The target was a DUF2508 domain-containing protein from Marinococcus.

Target sequence: MPLKKKLKKQELERLKDHIYAAKEKMEQYQQLLNKSVEPSEELTIQFKIHQAKYVFLLKEARHQRYEVKTSPFIRN

Starting antibody Fv, numbered sequentially along each chain: VH: EVQLVQSGAEVKKPGSSVKVSCKASGYTFIELYMHWVRQAPGQGLEWIGYIDIGDGETNYNQKFKDRATLTVDKSTSTAYMELSSLRSEDTAVYYCARVGDGIESLFSLGIWGQGTLVTVSS VL: DIQMTQSPSSVSASVGDRVTITCKASQGIDDDVAWYQQKPGKSPKLLIYAGGNLASGVPSRFSDSGSGTDFTLTISSLQPEDFATYFCQQYYSSPWTFGGGTKVEIK

Modelled complex:
Amino acid sequence: MPLKKKLKKQELERLKDHIYAAKEKMEQYQQLLNKSVEPSEELTIQFKIHQAKYVFLLKEARHQRYEVKTSPFIRN
Amino acid sequence: EVQLVQSGAEVKKPGSSVKVSCKASGYTFIELYMHWVRQAPGQGLEWIGYIDIGDGETNYNQKFKDRATLTVDKSTSTAYMELSSLRSEDTAVYYCARVGDGIESLFSLGIWGQGTLVTVSS
Amino acid sequence: DIQMTQSPSSVSASVGDRVTITCKASQGIDDDVAWYQQKPGKSPKLLIYAGGNLASGVPSRFSDSGSGTDFTLTISSLQPEDFATYFCQQYYSSPWTFGGGTKVEIK
């Protein structure tokens, strides 16, 4: 339990739930883009927003590895 | 699928610099971390550092801090590693490698470029 | 820096053999170990990461064990495509460091 060990297992699992939800939403928009012959600007923007949320959460998980203190997302 | 394609082999004189490029393709690859690792002929692997593709933040192996520069051009999805003040000991294959895009794989190097041989000879 | 001492440096084996490669960290690194396979002239390929996770497409004959300082990669029944050099790597702290490699050769 390497990097996750510095984050308590329970706290990491809650962050994982947020990460998986963001990934699922990003993928839903990806599928809509893939079906579109000429995707709208709005559809493209929605995909980019959800991709940015997903990437942000991944980077938060990486950052949590080096914290001595538990974050609010992890302590619950 | 994400692919990493690196620039071609280079022959350099001692004291010069080299800049190796690593072009990424793949829709979900952007804005995570790109690592650089080198391998001298017949030897093991040595970590140089990484760059956050999103904001350009870098982390270097202290051994290379004064000579290595990692950069990224997001518009072309290309990462760069520049190594200055070259010596014969820098002769190696230089790899770019990307972390995975899941929580369990953020710290493992799942996608590697094909490698760039840099030869430093007088 | 955390040193990763890998042994043996080489092993001669036959198809079907069980091969065990060990890696020892100079300090405790929890289970922050990854394993890579490298064939001549090719890039390393990730095999195992983060507590025994097999990378995509890696056969189940590959497994790892260990925690703290002593780690093991096992190939339960060696196949012709497994003749390669294997590296361990720690990602517990910067700088990331690799073992010296173990070359698995045809006997």

All structures were computed, and every effect on binding was predicted from them rather than measured.

## Mutant 1: VH G54N

VH G54N added an amide side chain in CDR-H2, where Gly54 had only grazed target Lys59. The mutant was expected to be a weaker binder than its parent, the starting Fv. No reliable binding pose emerged, so the cause was uncertain, but the loop may have needed the small size or backbone freedom of glycine.

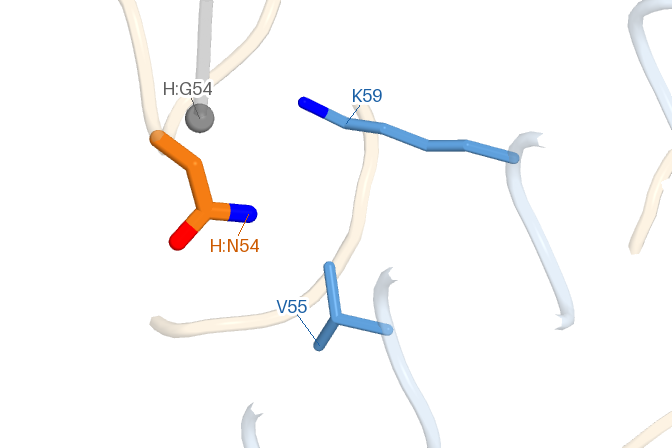
VH G54N near target Val55 and Lys59, with the old residue in gray, the new one in orange and target residues in blue. These views use one predicted model apiece and draw its polar contacts as dashes; a bond that most other predictions lack is treated as absent in the text.

## Mutant 2: VH I103V

In CDR-H3, VH Ile103 rested against target Lys16 and Ile19, and I103V shortened it by one carbon. Predicted binding was essentially unchanged, and the parent was retained. Valine kept these contacts and also met target Tyr20, suggesting that a smaller nonpolar side chain could cover this patch.

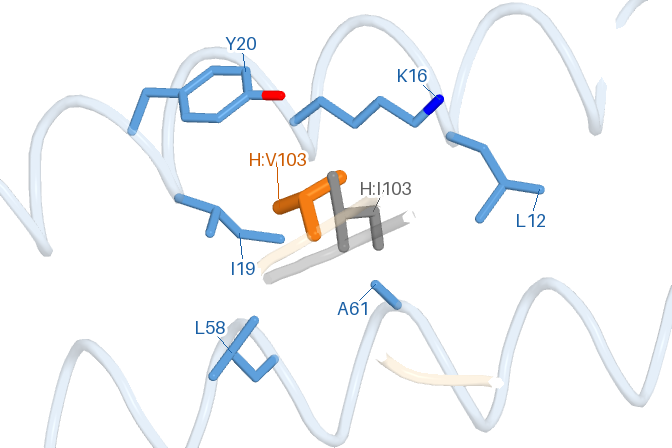
VH I103V with target residues including Lys16, Ile19 and Tyr20.

## Mutant 3: VH Y50F

VH Y50F removed the hydroxyl from a CDR-H2 tyrosine that lay against target Arg62. A weaker binder was expected, and the parent stayed in place. The complex could not be modeled with confidence, which left it unclear why so conservative a mutation mattered.

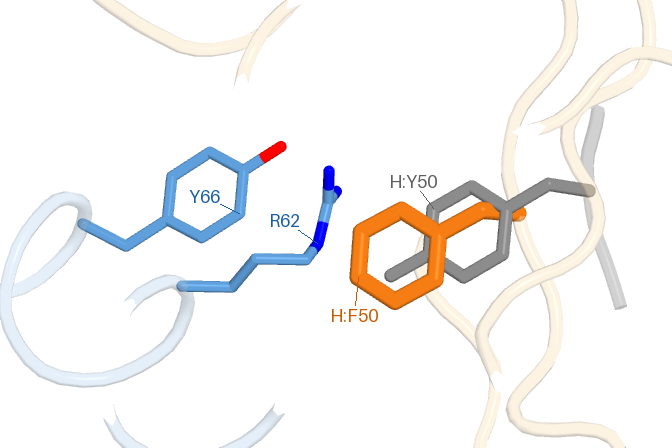
VH Y50F beside target Arg62 and Tyr66.

## Mutant 4: VH F107I

The ring of VH Phe107, in CDR-H3, packed against target Arg62 and Arg65. The F107I mutation was expected to give a weaker binder and was not kept. The new contacts could not be assigned, but a branched aliphatic group was plausibly a poor substitute for an aromatic face, which can stack with arginine.

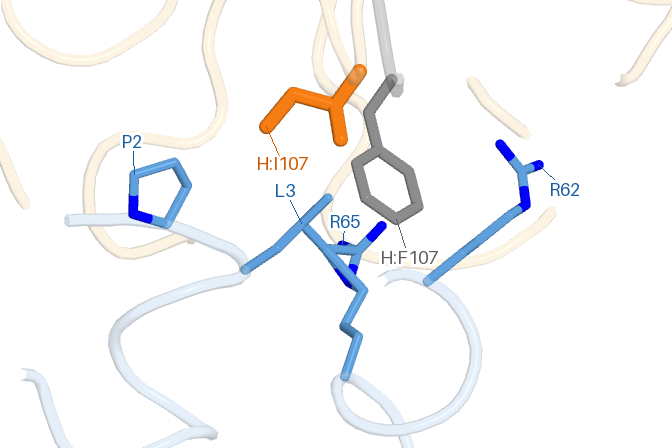
VH F107I overlaid on the parent's pose, with target residues including Arg62 and Arg65.

## Mutant 5: VH I30T

VH I30T made a CDR-H1 residue smaller and more polar at a point of light contact with target Gln51 and Val55. This mutant was expected to bind more weakly than the parent and was set aside. Its placement on the target was uncertain, although the loss of nonpolar surface near target Val55 offered a possible explanation.

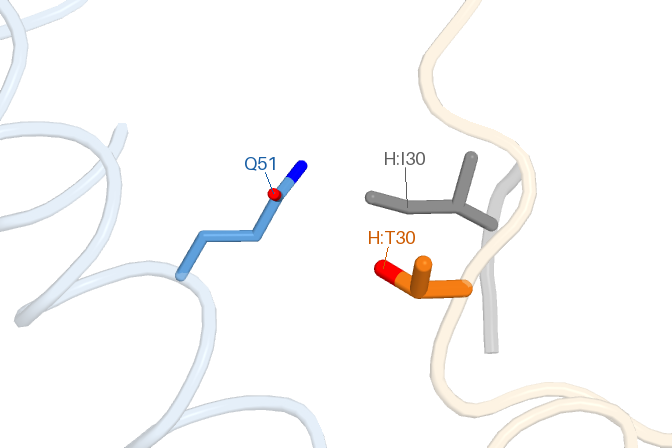
VH I30T superimposed on the parent's pose near target Gln51.

## Mutant 6: VH L32W

VH Leu32 of CDR-H1 made a hydrophobic contact with target Leu58, and L32W put a much larger side chain there. The expected result was a weaker binder, so leucine stayed. Modeling gave no dependable pose. The indole may have been too bulky for the space against the target helix.

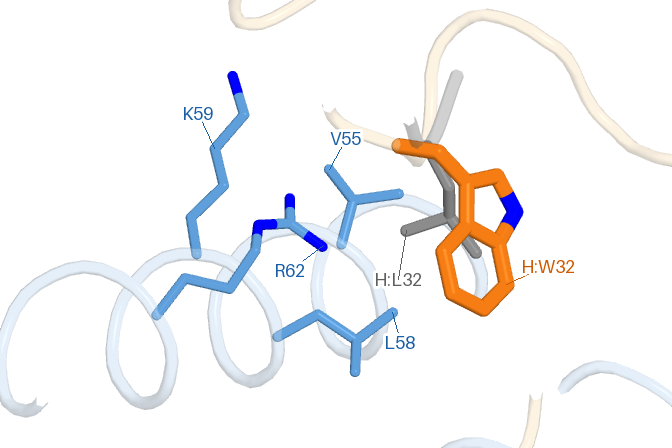
VH L32W with target Val55, Leu58, Lys59 and Arg62.

## Mutant 7: VH F107P

VH F107P substituted proline for the phenylalanine that contacted target Arg62 and Arg65. The mutant was expected to be a weaker binder and was dropped. Its binding geometry remained unresolved. Proline may have distorted CDR-H3, but loss of the aromatic ring was the simpler inference, since it also accounted for F107I.

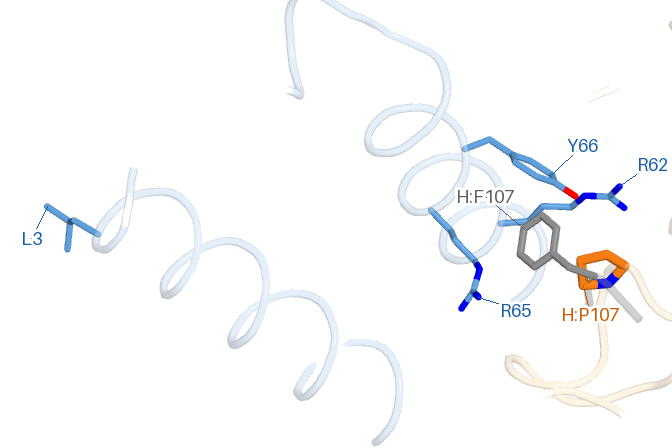
VH F107P with target Leu3, Arg62, Arg65 and Tyr66.

## Mutant 8: VH Y27D, I103R and F107E

Charged residues were introduced together by VH Y27D, I103R and F107E. In the parent, VH Tyr27 touched target Gln30, VH Ile103 touched target Lys16 and Ile19, and VH Phe107 touched target Arg62 and Arg65. Weaker binding was expected, and none of the mutations was kept. Without a credible pose, no single cause could be identified. Repulsion between VH Arg103 and target Lys16 was one possibility, and loss of the VH Phe107 ring was another.

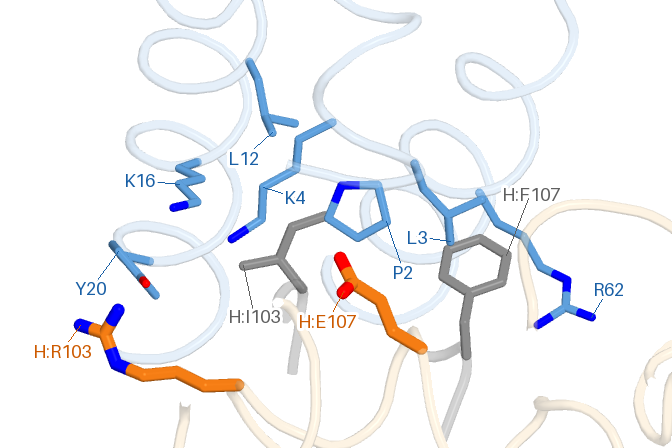
VH I103R and F107E laid onto the parent's pose, with target residues including Lys16, Tyr20 and Arg62.

## Mutant 9: VH I103P

VH I103P placed proline at the CDR-H3 position that leaned on target Lys16 and Ile19. The mutant was expected to bind about as well as the parent, which was retained. Proline contacted target Lys16, Ile19 and Tyr20, and VL Asp30 gained a hydrogen bond to target Asn76. Together with I103V, this suggested that the site accepted nonpolar side chains of varied shape.

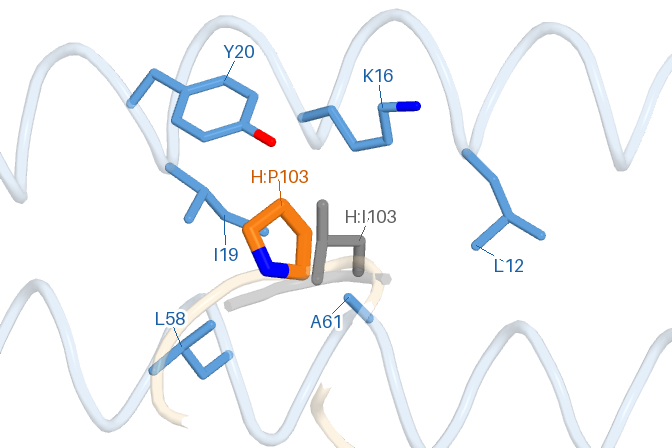
VH I103P with target residues including Lys16, Ile19 and Tyr20.

## Mutant 10: VL D30I

VL Asp30, in CDR-L1, had no persistent contact with the target, and D30I made it hydrophobic. The mutation was expected to weaken binding and was discarded. No trustworthy pose was obtained, and the parent's contacts did not explain the result. A negative charge may have helped at a distance from this basic target surface.

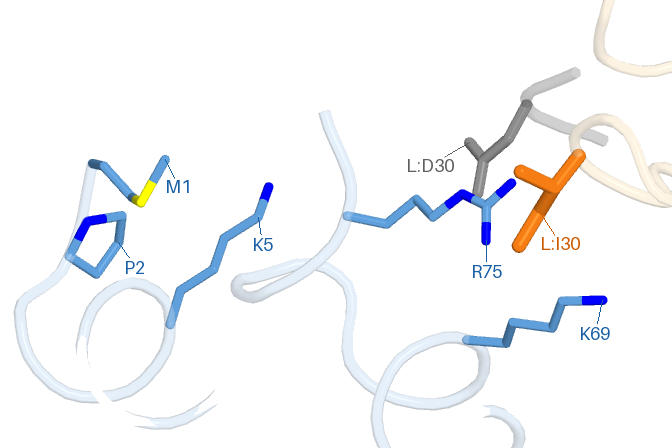
VL D30I with target residues including Lys5, Lys69 and Arg75.

## Mutant 11: VH E104Y with VL D32P and Y91R

VH E104Y altered a CDR-H3 residue that brushed target Tyr20. It was combined with VL D32P, which replaced an aspartate salt-bridged to target Arg65, and VL Y91R, which replaced a tyrosine in marginal contact with the same arginine. The combination was expected to be a weaker binder and was not carried forward. It could not be placed reliably. Removing acids while adding a positive charge near target Arg65 was probably unfavorable, although the individual effects were not separable.

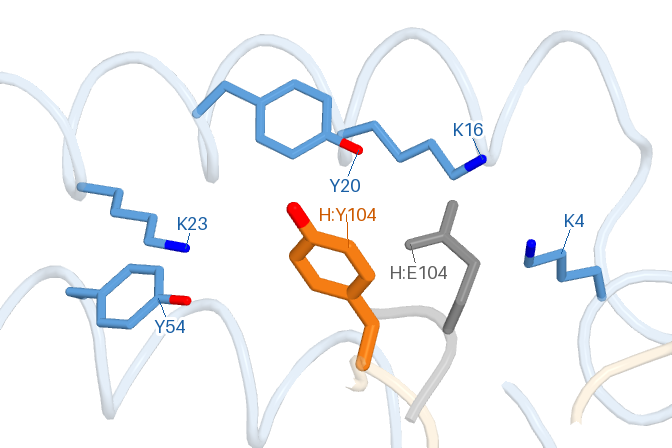
VH E104Y overlaid on the parent's pose, with target residues including Tyr20, Lys23 and Tyr54.

## Mutant 12: VH L32V

VH L32V shortened the leucine that sat against target Leu58. Relative to the parent, a weaker binder was expected, and leucine was again retained. The pose was ill defined, but valine may have fallen short of its partner. Because tryptophan was also disfavored, the position appeared to depend on size and shape as well as hydrophobicity.

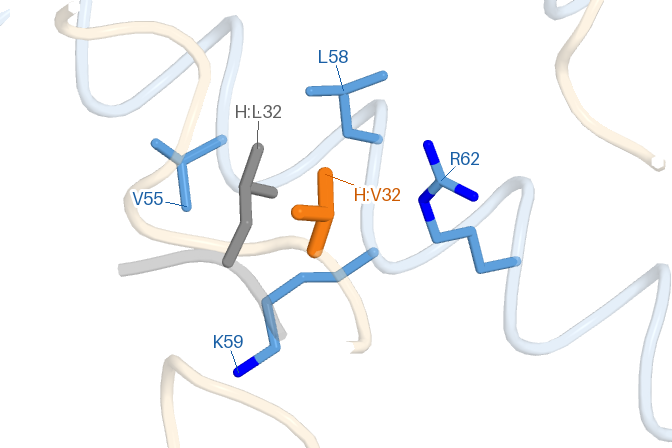
VH L32V with target Val55, Leu58, Lys59 and Arg62.

## Mutant 13: VH F29S and Y50F with VL Y91W

This mutant combined VH F29S, VH Y50F and VL Y91W. VH Phe29 in CDR-H1 had no stable target contact, VH Tyr50 lay against target Arg62, and VL Tyr91 in CDR-L3 only skimmed target Arg65. It was expected to be a stronger binder and became the parent.

VH Ser29 formed a backbone hydrogen bond with target Gln51, and VH Phe50 stayed against target Arg62. VL Trp91 packed against target Arg65 and made a backbone hydrogen bond with target Tyr66. The pose shifted, bringing VH Ile30 onto target Met26 and Tyr54 and letting VH Glu104 hydrogen-bond to target Tyr20. VH Tyr33 left target Lys59, and backbone hydrogen bonds were lost between VH Glu31 and target Lys59 and between VH Leu106 and target Arg62.

The broad indole may have suited target Arg65, but no mutation could be credited individually. Since Y50F alone had been unfavorable, its cost was presumably offset or removed in this setting.

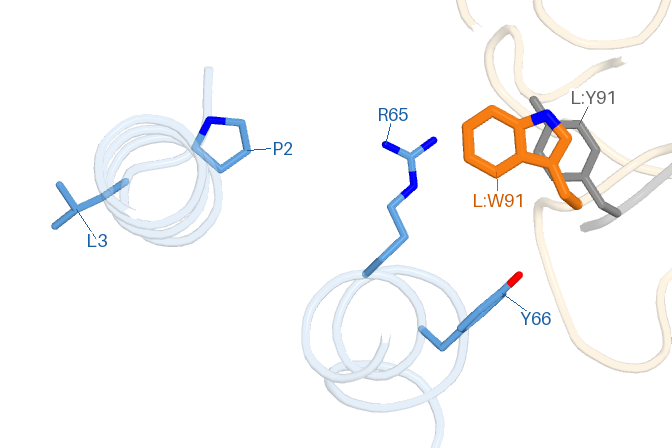
VL Y91W with target Pro2, Leu3, Arg65 and Tyr66.

## Mutant 14: VH G102T

VH G102T added a small branched side chain in CDR-H3, where glycine had lightly touched target Tyr54 and Leu58. Stronger binding was expected, and the mutation was carried forward. Threonine made only glancing contact with those residues and with target Lys23, while VH Tyr27 lost a hydrogen bond to target Gln30. These contacts did not explain the gain, which may have come from a less flexible loop.

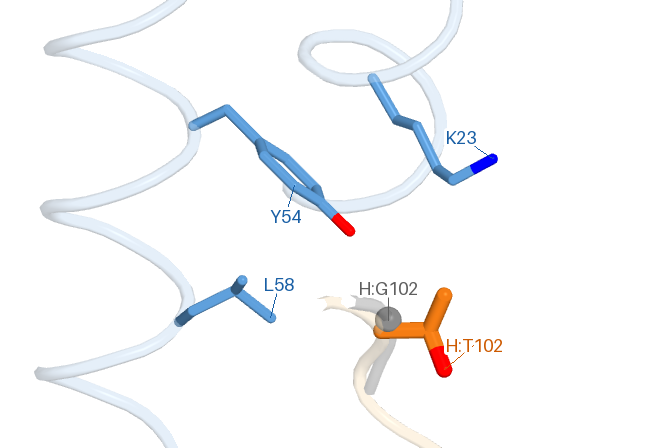
VH G102T with target Lys23, Tyr54 and Leu58.

## Mutant 15: VH Y33E

VH Tyr33 of CDR-H1 rested on target Arg62, and Y33E exchanged its ring for a carboxylate. The mutant was expected to be a weaker binder, leaving the parent unchanged. Glutamate still lay against target Arg62 and formed a salt bridge with it. Further bridges joined VH Asp52 to target Arg62 and VH Asp55 to target Lys59, but VH Phe107 lost its packing against target Tyr66. The added ion pairs, which carry a desolvation cost, apparently did not make up for the aromatic packing.

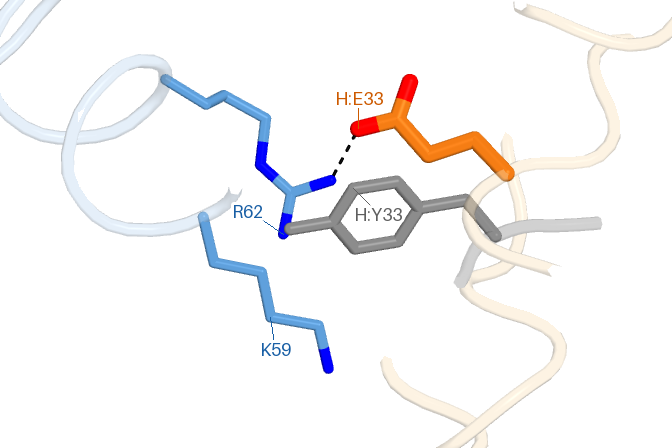
VH Y33E beside target Lys59 and Arg62.

## Mutant 16: VL D32Y

VL D32Y replaced the CDR-L1 aspartate that formed a salt bridge with target Arg65. The expectation was a weaker binder, and aspartate was kept. Tyrosine packed against the arginine and VL Tyr92 gained a backbone hydrogen bond to it, but VL Trp91 lost its packing there. The new ring thus seemed to compete with the tryptophan while giving up a useful charge pair.

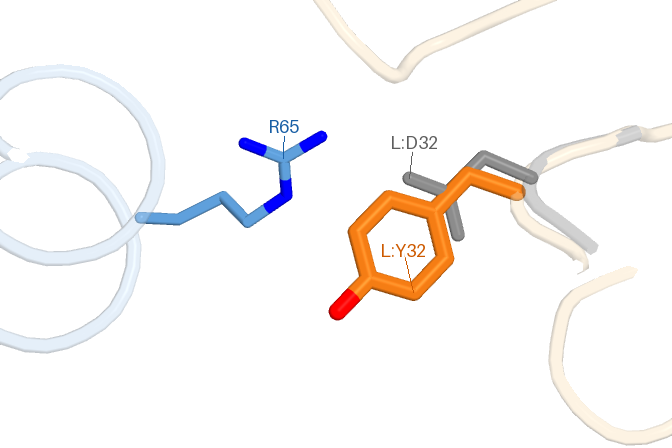
VL D32Y beside target Arg65.

## Mutant 17: VL S94Y

In CDR-L3, VL Ser94 scarcely reached target Tyr66, and S94Y enlarged it to an aromatic residue. This mutant was expected to be a stronger binder and replaced the parent. The tyrosine packed against target Tyr66 and hydrogen-bonded to target Arg62. VH His35 also gained a hydrogen bond to that arginine, whereas VH Phe50 no longer packed against it. VH Tyr33 and Asp52 settled against target Lys59. Tyrosine probably helped by spanning a gap with both a ring and a hydroxyl.

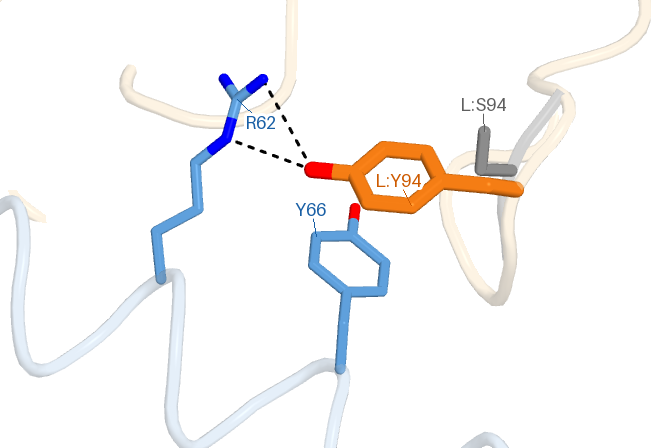
VL S94Y beside target Arg62 and Tyr66.

## Mutant 18: VH Y33D and T102D with VL D30P

VH Y33D, VH T102D and VL D30P were made together. In the parent, VH Tyr33 lay against target Lys59 and Arg62, and VH Thr102 grazed target Lys23, Tyr54 and Leu58. VL Asp30 by then formed a salt bridge with target Lys69. The mutant was expected to bind more weakly and was not adopted.

VH Asp33 packed against and salt-bridged target Arg62, VH Asp102 paired with target Lys23, and VL Pro30 made no lasting contact. Target Arg62 also gained packing from VH Phe50 and a bridge to VH Asp52, but lost its hydrogen bond with VH His35 and a backbone hydrogen bond with VH Leu106 that the parent had regained. VH Asp52 ceased to pack against target Lys59. The losses presumably outweighed the new ion pairs, though no one mutation could be held responsible.

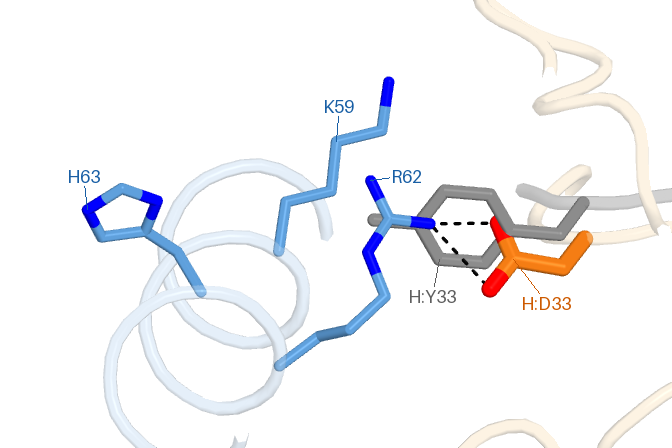
VH Y33D with target Lys59, Arg62 and His63.

## Final design and target preferences

Mutant 17 was the best design overall, carrying VH F29S, Y50F and G102T with VL Y91W and S94Y. It was expected to be a far stronger binder than the starting Fv, and its interface was modeled with moderate confidence.

Final sequence: VH: EVQLVQSGAEVKKPGSSVKVSCKASGYTSIELYMHWVRQAPGQGLEWIGFIDIGDGETNYNQKFKDRATLTVDKSTSTAYMELSSLRSEDTAVYYCARVGDTIESLFSLGIWGQGTLVTVSS VL: DIQMTQSPSSVSASVGDRVTITCKASQGIDDDVAWYQQKPGKSPKLLIYAGGNLASGVPSRFSDSGSGTDFTLTISSLQPEDFATYFCQQWYSYPWTFGGGTKVEIK

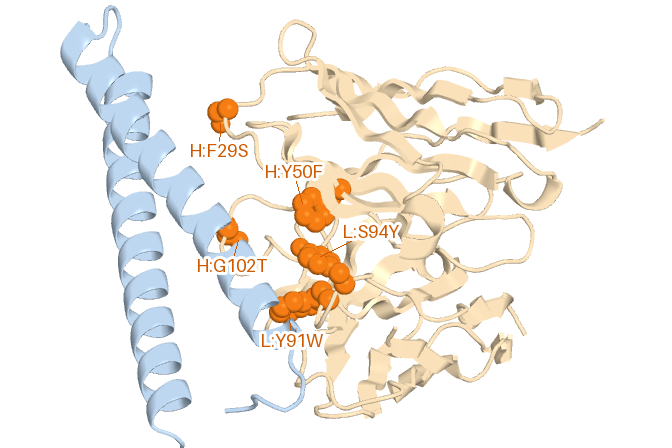
The whole final complex, with the target in pale blue, the binder in pale orange and side chains that differ from the start as orange spheres.

The predictions favored aromatic side chains around target Arg62, Arg65 and Tyr66, supplied by VH Tyr33 and Phe107 and VL Trp91, Tyr94 and Trp96, with hydrogen bonding from VH His35 and VL Tyr92. Acids were best placed on either side of this cluster, where VH Asp52 paired with target Lys59, VL Asp32 with target Arg65 and Lys69, and VL Asp30 with target Lys69.

The target's nonpolar helical surface was matched by aliphatic residues: VH Ile30 at target Met26, Tyr54 and Val55, and VH Leu32 and Leu106 at target Leu58. VH position 103, facing target Ile19 and Tyr20, accepted isoleucine, valine or proline. Threonine was preferred to glycine at VH 102, and glycine to asparagine at VH 54.

The predictions argued against resizing VH Leu32, making VH Ile30 polar, removing the acids at VL 30 and 32, or giving up the rings at VH 33 and 107. At VH 33, tyrosine was favored even over an acid that formed a salt bridge with target Arg62.